# Mutating a nanobody against a putative restriction endonuclease domain

The nanobody covered a patch near the N-terminus of a bacterial putative restriction endonuclease domain-containing protein, made up of a short helix, its flanking loops and neighbouring β-strands. All structures and outcomes here were computed, and none rests on a binding measurement.

Target sequence: MIGPTRLHRYTYADYVALEQTSSTKHEFLDGEIYAMAGGSEEHSALCAQVLRLLGNAIGDRPCRVHTSDLRVYVESAGLATFPDGSVICGPLSQHEPSPTSTALNPTLLLEVTSDSSEDYDTGFKLEAYRSIPSLEEYVVVSHRERRITVHRRAPDRGWTATVGVRGGAVEVRSLGTTLTIDEVYRASAIC

Starting nanobody: QVQLQESGGGLVQAGGSLRLSCTTSGFTSSIIALSWFRQAPGEEREFVGAISRSGDKTDYADSVKGRFTISRDNAKNTFYLQMNSLKTEDTAVYYCAAFASGPLDARKIFPYWGQGTQVTVSS

Folding the sequences together gives this model.
Amino acid sequence: MIGPTRLHRYTYADYVALEQTSSTKHEFLDGEIYAMAGGSEEHSALCAQVLRLLGNAIGDRPCRVHTSDLRVYVESAGLATFPDGSVICGPLSQHEPSPTSTALNPTLLLEVTSDSSEDYDTGFKLEAYRSIPSLEEYVVVSHRERRITVHRRAPDRGWTATVGVRGGAVEVRSLGTTLTIDEVYRASAIC
Amino acid sequence: QVQLQESGGGLVQAGGSLRLSCTTSGFTSSIIALSWFRQAPGEEREFVGAISRSGDKTDYADSVKGRFTISRDNAKNTFYLQMNSLKTEDTAVYYCAAFASGPLDARKIFPYWGQGTQVTVSS
């Protein structure tokens, strides 16, 4: 109770209160609160390019593409986080109580990896996102090489993955489009 | 790591005022929010109010809204709790807290607590 720092578990209400008086974003996971690292210039450029391509692909679908400013709550994992991008089709389902709009029902999530997040994006986050009932696809864009992995919900084994590399493409079936690897990385220094 | 020290506690008559100070030191650049909590004997710790690191956002418990004000001295590592219109039910040990990343895990946000200062409101 009193004195130096101790191991502490926050409630979700504690997280909401902290976010109301914080000027930076934080993740909440299983009673712990984490600062979100800022991205590099390259990370930012890749996020923007993918979001642009996904936005172009929407067409007349009843979907919206969101930046990393939209919080997503993963109910079964008790995770509140800010993916690098999200696509929500149909009416927004919101988690309450939260200090700002917090989405429950993304159709697609995007993460662009970084040195600090790569294991998290391909390990824990992958498992957490699989539990989101509305989620059809999870797109992971590598910061190390020209590589995009699309994890897709499948009927009988849960999830499958396809990988596109230089010269190739990956299908984004939930949006009826294909991401060409070299177009995603066109302005990137990544070879 | 962040270190905190409260001061300004004491005995005050109901209806009176008191100002608590909290001085922070150590890894203060990792602080994201500063808060006051209080705990009466046999009771759970109660949130009183918070202020953002920049000082531009505040939040207060309903029980103290309009009576208590949190402020920050930008030139010092000090923030304050101004307590007005004090009631006997405000009697408690008051703790300042900083929410900050620790030295061992730069991402994880921990609460860091001061030792507490006693506030006693007599009728």
């Amino acid at each position: 109770m009193i004195g130096p720092t101790r191991l502490h578990r926050y409630t979700y209400a504690d997280y909401v209160a902290l976010e109301q008086t914080s000027s930076t974003k934080h993740e909440f996971l299983d009673g712990e609160i984490y600062a979100m690292a800022g991205g590099s210039e390259e990370h930012s450029a890749l996020c923007a390019q993918v979001l642009r391509l996904l936005g172009n692909a929407i067409g007349d679908r009843p979907c919206r593409v969101h930046t990393s400013d939209l919080r997503v709550y993963v109910e079964s994992a008790g995770l509140a986080t800010f993916p690098d991008g999200s696509v929500i089709c149909g009416p927004l389902s919101q988690h309450e109580p939260s200090p700002t709009s917090t989405a429950l029902n993304p159709t697609l999530l995007l993460e662009v990896t970084s040195d600090s997040s790569e294991d998290y994006d391909t390990g824990f986050k992958l498992e957490a996102y699989r539990s989101i009932p509305s989620l059809e696809e999870y797109v992971v864009v590598s910061h190390r090489e020209r590589r995009i992995t699309v994890h897709r919900r499948a009927p009988d084994r849960g999830w499958t993955a396809t990988v596109g590399v230089r010269g190739g493409a990956v299908e984004v079936r939930s949006l009826g489009t294909t991401l060409t690897i070299d177009e995603v990385y066109r302005a990137s220094a990544i070879c | 790591q962040v270190q905190l020290q409260e001061s300004g506690g004491g005995l005050v008559q109901a209806g009176g005022s008191l100002r608590l100070s909290c001085t922070t030191s150590g890894f203060t650049s990792s602080i994201i929010a500063l808060s006051w909590f209080r705990q009466a004997p046999g009771e759970e710790r109660e949130f009183v109010g918070a202020i953002s690191r920049s000082g531009d956002k505040t939040d207060y418990a309903d029980s103290v809204k309009g009576r208590f004000t949190i402020s920050r001295d930008n030139a010092k590592n000090t923030f304050y709790l101004q307590m007005n219109s004090l009631k006997t039910e405000d009697t408690a040990v008051y703790y300042c807290a900083a929410f900050a990343s620790g030295p061992l895990d730069a991402r994880k946000i921990f609460p860091y607590w001061g030792q507490g200062t006693q506030v006693t409101v007599s009728s």

Numbering is sequential along each chain and follows no antibody scheme. Each trial mutated the reference, meaning the best nanobody so far, which was replaced only when a variant improved on it.

## Trial 1: F99M/D105M/R107M

In the binder's CDR3, Phe99 lay against target Tyr10 and Leu18, Asp105 had no steady partner, and Arg107 shared a backbone hydrogen bond with target Ala35. Predicted affinity decreased sharply, and no reliable pose emerged. Losing the aromatic ring may have mattered, but its effect was not isolated.

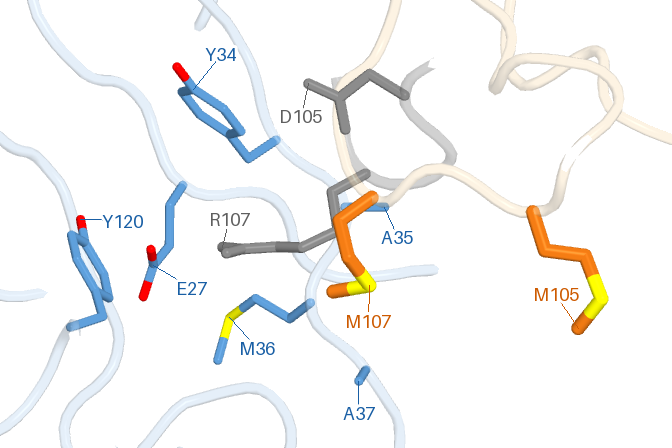
R107M and D105M near target Tyr34, Ala35 and Met36, with old side chains gray, new ones orange and target residues blue. Dashes in these pictures mark polar contacts in a single prediction; the text goes by what most predictions agree on, which may be fewer bonds.

## Trial 2: R107A/K108R/F110I

Binder Arg107 bonded to the target's Ala35 backbone, Lys108 formed a salt bridge with target Glu32 and touched Tyr34, and Phe110 met target Thr5. A large decrease in predicted affinity followed. The variant could not be placed confidently, leaving the cause open.

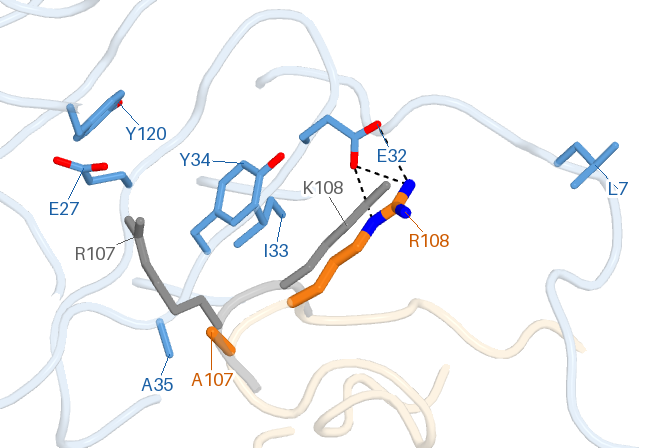
K108R and R107A with target Glu32, Tyr34 and Ala35.

## Trial 3: I32L/S101P/R107L

Ile32 in CDR1 rested on target His26, binder Ser101 made no lasting contact, and Arg107 held its backbone bond. Predicted affinity fell steeply, and the pose was uncertain. Proline restricts the backbone and might have distorted CDR3, though either leucine could also have contributed.

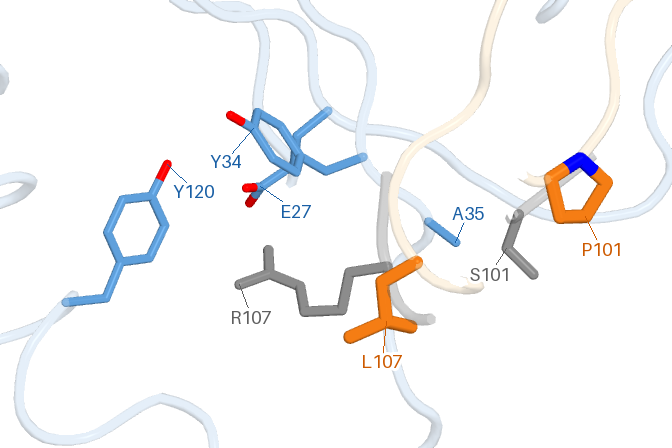
R107L and S101P with target Glu27, Tyr34 and Ala35.

## Trial 4: K108R

Binder Lys108, the partner of target Glu32 and Tyr34, was mutated alone. Predicted affinity decreased, with no dependable pose. Keeping the positive charge was evidently not enough in this background.

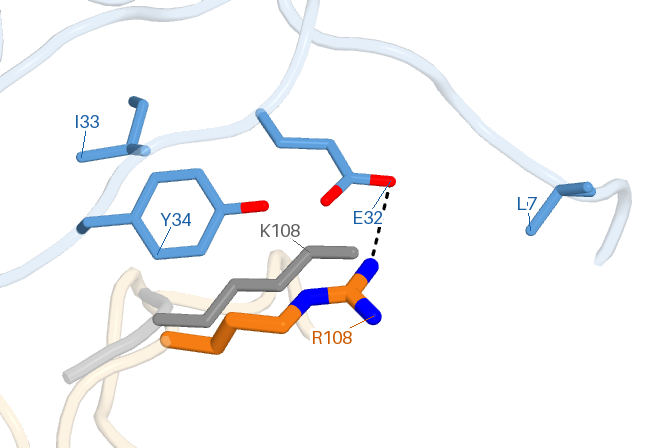
K108R beside target Leu7, Glu32 and Tyr34.

## Trial 5: S52Y

Ser52 in CDR2 sat against target Thr21, at the end of the helix. Tyrosine greatly decreased predicted affinity. There was no trustworthy pose to inspect, but the ring plausibly needed more room than this site offered.

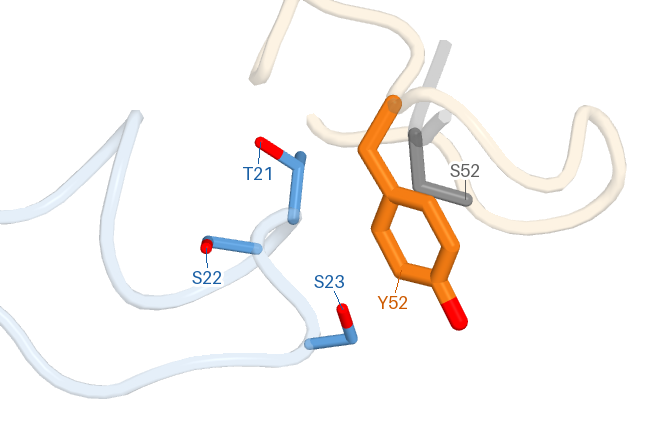
S52Y beside target Thr21, Ser22 and Ser23.

## Trial 6: I32Q/A50H/P111S

Binder Ile32 touched target His26, Ala50 met target Thr21, and Pro111 lay on target His8 and Tyr10. Predicted affinity dropped far below the reference, and the binding mode was unresolved. Replacing nonpolar contacts with polar groups, which are costlier to bury, may have been responsible.

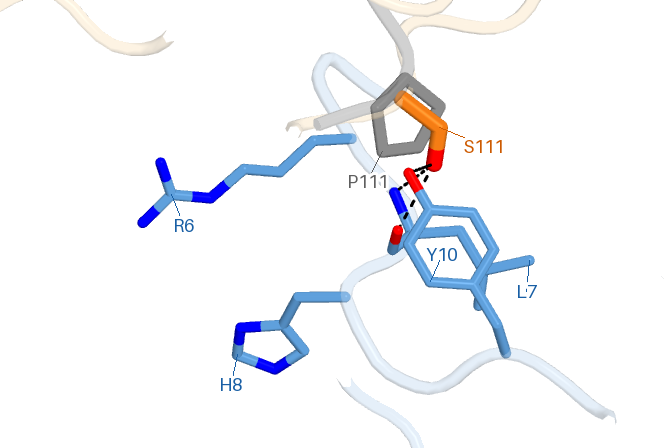
P111S near target Leu7, His8 and Tyr10.

## Trial 7: I32M

The binder's branched Ile32, which contacted target His26, became methionine. Predicted affinity increased greatly, and this variant became the reference.

Met32 kept His26 and also reached target Leu18, Glu19 and Ile33. Elsewhere, new hydrogen bonds joined binder Ser52, Ser54 and Arg107 to target Thr21, Ser23 and Ala35, respectively. The longer, flexible side chain probably filled space between helix and strands, letting the surrounding binder loops settle.

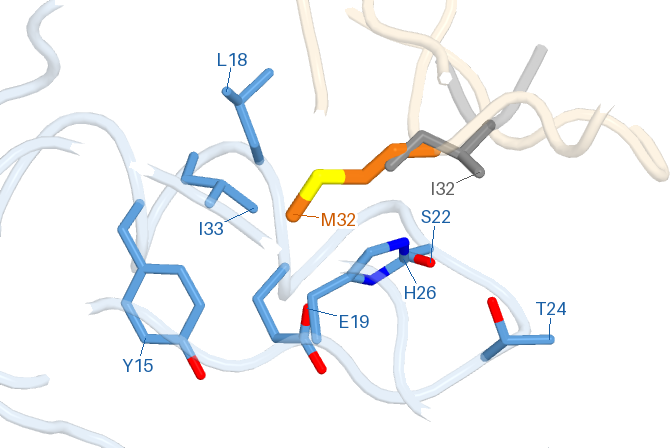
I32M among target Leu18, Glu19, His26 and Ile33.

## Trial 8: P111I

In the new reference, binder Pro111 only grazed target Tyr10. The mutation decreased predicted affinity.

Ile111 lay against target Tyr10 and Asp14, and its backbone hydrogen-bonded to Tyr10. The pose shifted: framework Arg45 formed a salt bridge with target Asp14, framework Phe47 met target Ala17, and CDR2 Asp59 bonded to target Gln20. However, Met32 lost target Leu18, Glu19 and Ile33, which may have outweighed those gains.

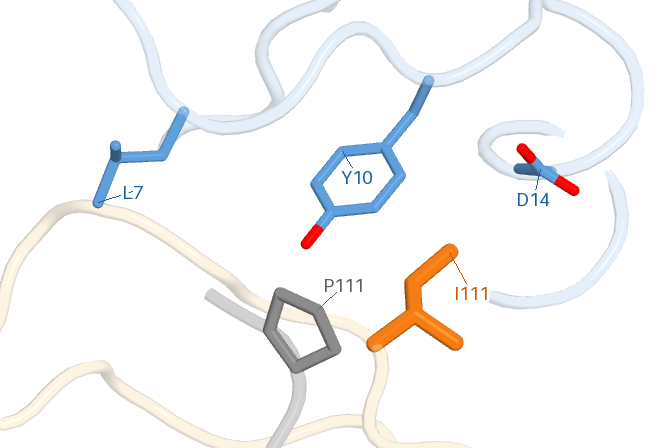
P111I with target Leu7, Tyr10 and Asp14.

## Trial 9: F99Y/F110I/P111I

Binder Phe99 contacted target Tyr10 and Leu18, while Phe110 brushed target His8 and Tyr10, and Pro111 brushed Tyr10. Predicted affinity increased, so all three mutations were carried forward.

The pose shifted much as in trial 8, with the same Ile111 contacts and Met32 losses. Tyr99 lay on target Asp14 and Leu18 and hydrogen-bonded to the Asp14 backbone, while Ile110 scarcely reached target Tyr10. Since P111I alone was unfavorable, F99Y, F110I or both made the difference. The added hydroxyl may have anchored the shifted pose.

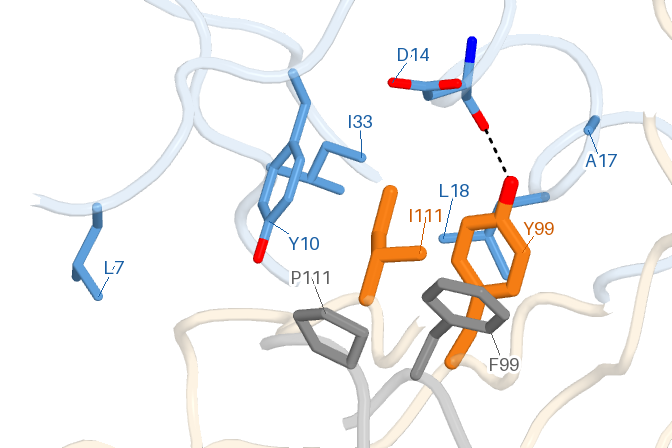
P111I and F99Y with target Tyr10, Asp14 and Leu18.

## Trial 10: M32L/S52L/R107Y

Binder Met32 now only skimmed target His26, Ser52 touched target Thr21, and Arg107 bonded to target Ala35. The result was a large decrease in predicted affinity.

Leu52 reached target Thr21 and Ser22, and Tyr107 kept the backbone bond while covering target Ala35 and Ala37. Leu32 had no stable contact, and binder Tyr99 lost its packing against target Asp14. Those losses perhaps cost more than the added bulk returned.

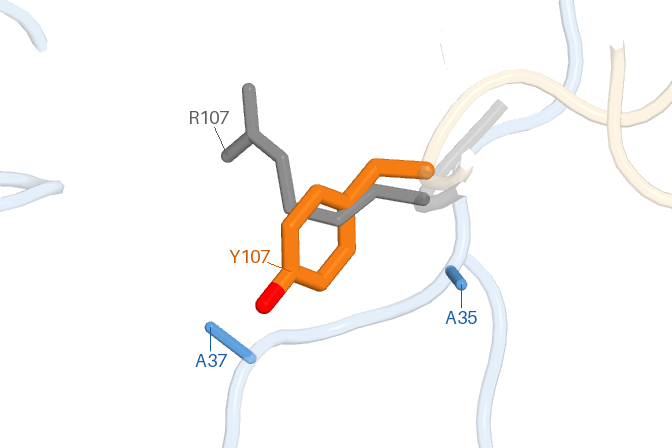
R107Y beside target Ala35 and Ala37.

## Trial 11: A50G/S52F/R107K

Binder Ala50 lightly touched target Ala17 and Thr21, Ser52 also met Thr21, and Arg107 bonded to target Ala35. Predicted affinity decreased sharply, without a convincing pose. As in trial 5, an aromatic ring at position 52 may have been too large.

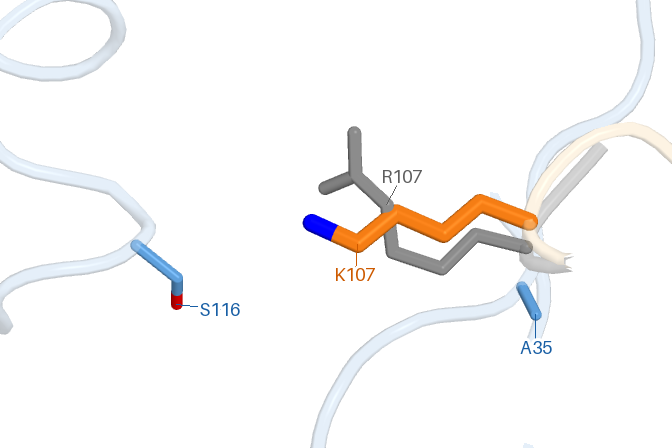
R107K with target Ala35 and Ser116.

## Trial 12: R107N/I110P/I111V

In CDR3, Arg107 bonded to target Ala35, Ile110 grazed target Tyr10, and Ile111 engaged target Tyr10 and Asp14. These mutations brought a steep decrease in predicted affinity and left the placement uncertain. Proline could have bent the loop just beside binder Ile109, whose backbone paired with target Ile33.

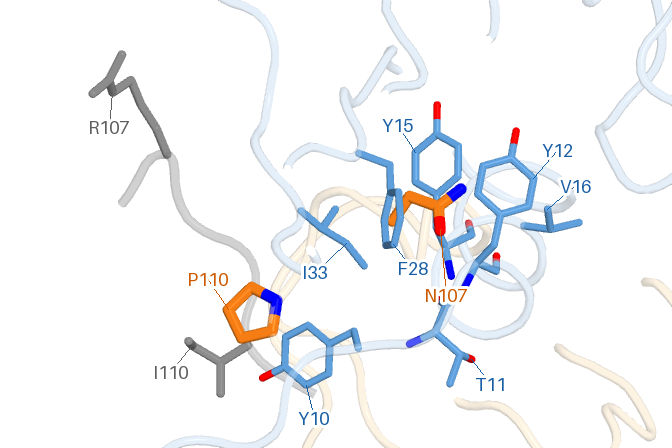
R107N and I110P, overlaid on the earlier design's pose, with target Tyr10, Tyr15 and Ile33.

## Trial 13: S35F/I51T/R107Y

Binder Ser35 and Ile51 made marginal contact with target Ala17 and Thr21, respectively, and Arg107 held its backbone bond. Predicted affinity decreased greatly.

Phe35 pressed on target Ala17, Leu18 and Thr21, Tyr107 again covered target Ala35 and Ala37, and Thr51 had no steady partner. Binder Ser52 and Asp59 lost target Thr21 and Gln20, suggesting that the new phenylalanine may have pushed CDR2 off the helix.

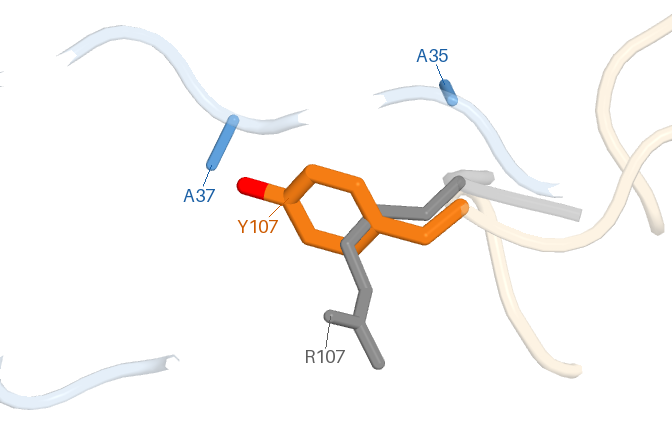
R107Y against target Ala35 and Ala37.

## Trial 14: K108R/I109V/Y112W

Binder Lys108 engaged target Glu32 and Tyr34. Ile109 touched target Leu18, His26 and Ile33, pairing backbones with Ile33, while binder Tyr112 had no lasting contact. Predicted affinity increased, making this variant the reference.

Arg108 retained the salt bridge and Tyr34 contact, reached target Leu7 and hydrogen-bonded to the target's Thr5 backbone. Val109 gave up only His26, and Trp112 made no steady contact. Arginine's reach may have helped, but K108R alone was unfavorable in trial 4, so any benefit probably depended on the shifted pose or the other mutations.

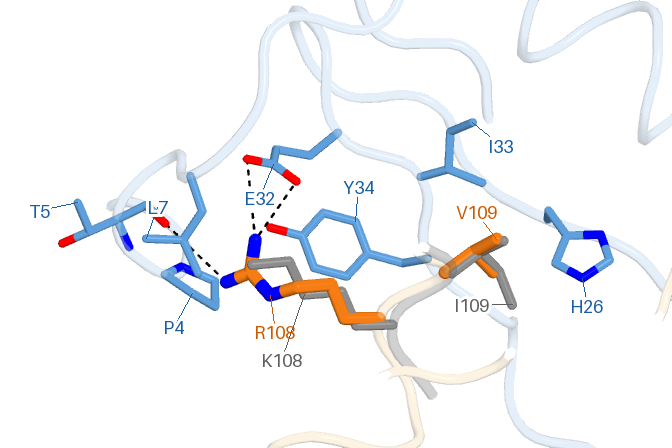
K108R and I109V with target Thr5, Leu7, Glu32 and Ile33.

## Trial 15: I110F

Binder Ile110, which barely reached target His8 and Tyr10, reverted to phenylalanine. Predicted affinity decreased. Phe110 settled on His8, and framework Phe37 gained contact with target Ala17, so the contacts did not explain the decrease. The result suggested that F110I had contributed in trial 9.

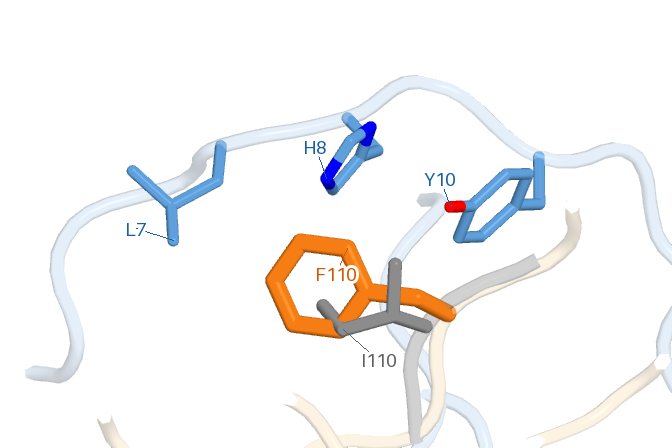
I110F near target Leu7, His8 and Tyr10.

## Trial 16: D59G/R107L/R108D

Binder Asp59 touched target Gln20, Arg107 bonded to target Ala35, and Arg108 spanned target Thr5, Leu7, Glu32 and Tyr34. There was a large decrease in predicted affinity, with no reliable pose. Aspartate at position 108 likely turned attraction to Glu32 into repulsion.

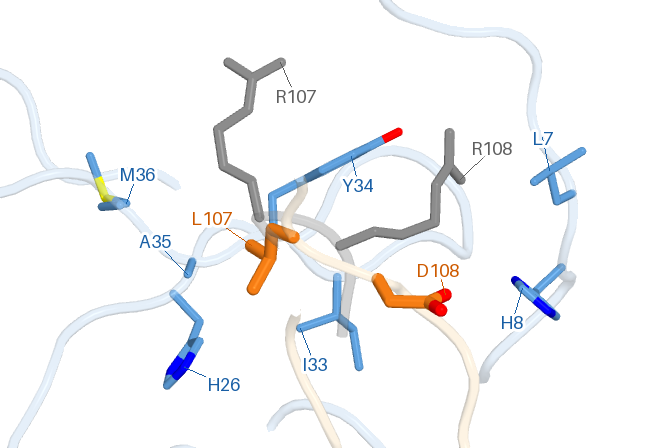
R108D and R107L, overlaid on the earlier design's pose, with target Leu7, Tyr34 and Ala35.

## Trial 17: M32I/L104P/V109I

Binder Met32 brushed target Leu18 and His26, Leu104 had no stable contact, and Val109 lay on target Leu18 and Ile33. Predicted affinity fell sharply.

Ile32 met Leu18, Ile109 regained His26, and Pro104 found no steady partner. Binder Arg108 lost its bond to target Thr5. Proline or the larger Ile109 may have disturbed CDR3, though losing methionine could also have mattered.

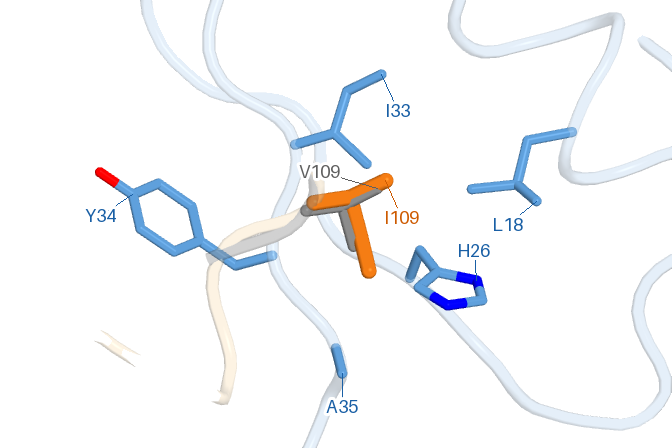
V109I among target Leu18, His26 and Ile33.

## Trial 18: S35D/I51D/R108N

Binder Ser35 and Ile51 skimmed target Ala17 and Thr21, while Arg108 linked target Glu32 and Tyr34 with the N-terminal loop. Predicted affinity decreased greatly, and the pose was unresolved. Losing the salt bridge and possibly burying acidic groups were both plausible causes.

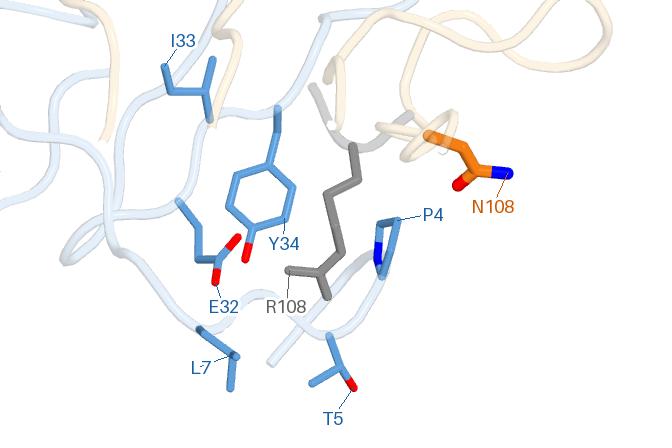
R108N with target Thr5, Leu7, Glu32 and Tyr34.

## The best design

The trial 14 variant, carrying I32M/F99Y/K108R/I109V/F110I/P111I/Y112W, was best overall, with a confidently modelled interface and predicted affinity far above the start.

Final nanobody: QVQLQESGGGLVQAGGSLRLSCTTSGFTSSIMALSWFRQAPGEEREFVGAISRSGDKTDYADSVKGRFTISRDNAKNTFYLQMNSLKTEDTAVYYCAAYASGPLDARRVIIWWGQGTQVTVSS

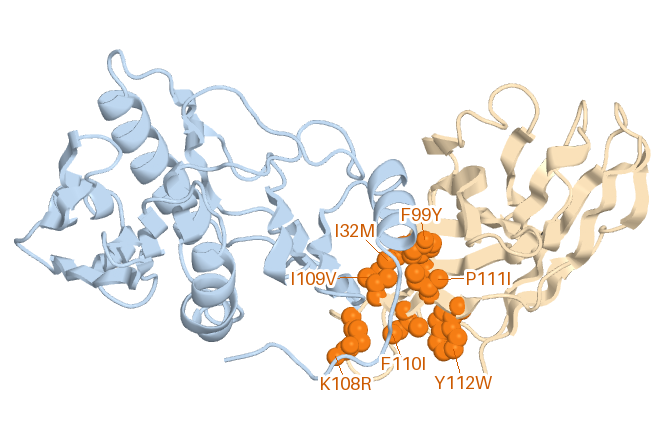
The final complex, with the target pale blue, the binder pale orange and side chains that differ from the start as orange spheres.

## What this target wants from a binder

The predictions favored an interface carried by CDR3, with the backbones of binder positions 107 and 109 paired to target Ala35 and Ile33. The preferred combination placed tyrosine at 99 against target Asp14 and Leu18, arginine at 108 by target Glu32, and aliphatic side chains at 109 to 111 near target Ile33, Leu18 and Tyr10. Binder Arg45, Phe47, Ser52, Lys57 and Asp59 lined the helix. Methionine at 32 gave a large predicted gain alone, although its contacts later faded, whereas Arg108 and Ile111 appeared in improved designs only alongside other mutations.

The predictions argued against bulk at binder position 52 and phenylalanine at 110 in the final setting. Less certainly, because the mutations came in groups, they disfavored bulk at 35, loss of positive charge at 108, replacement of Arg107 and new prolines in CDR3.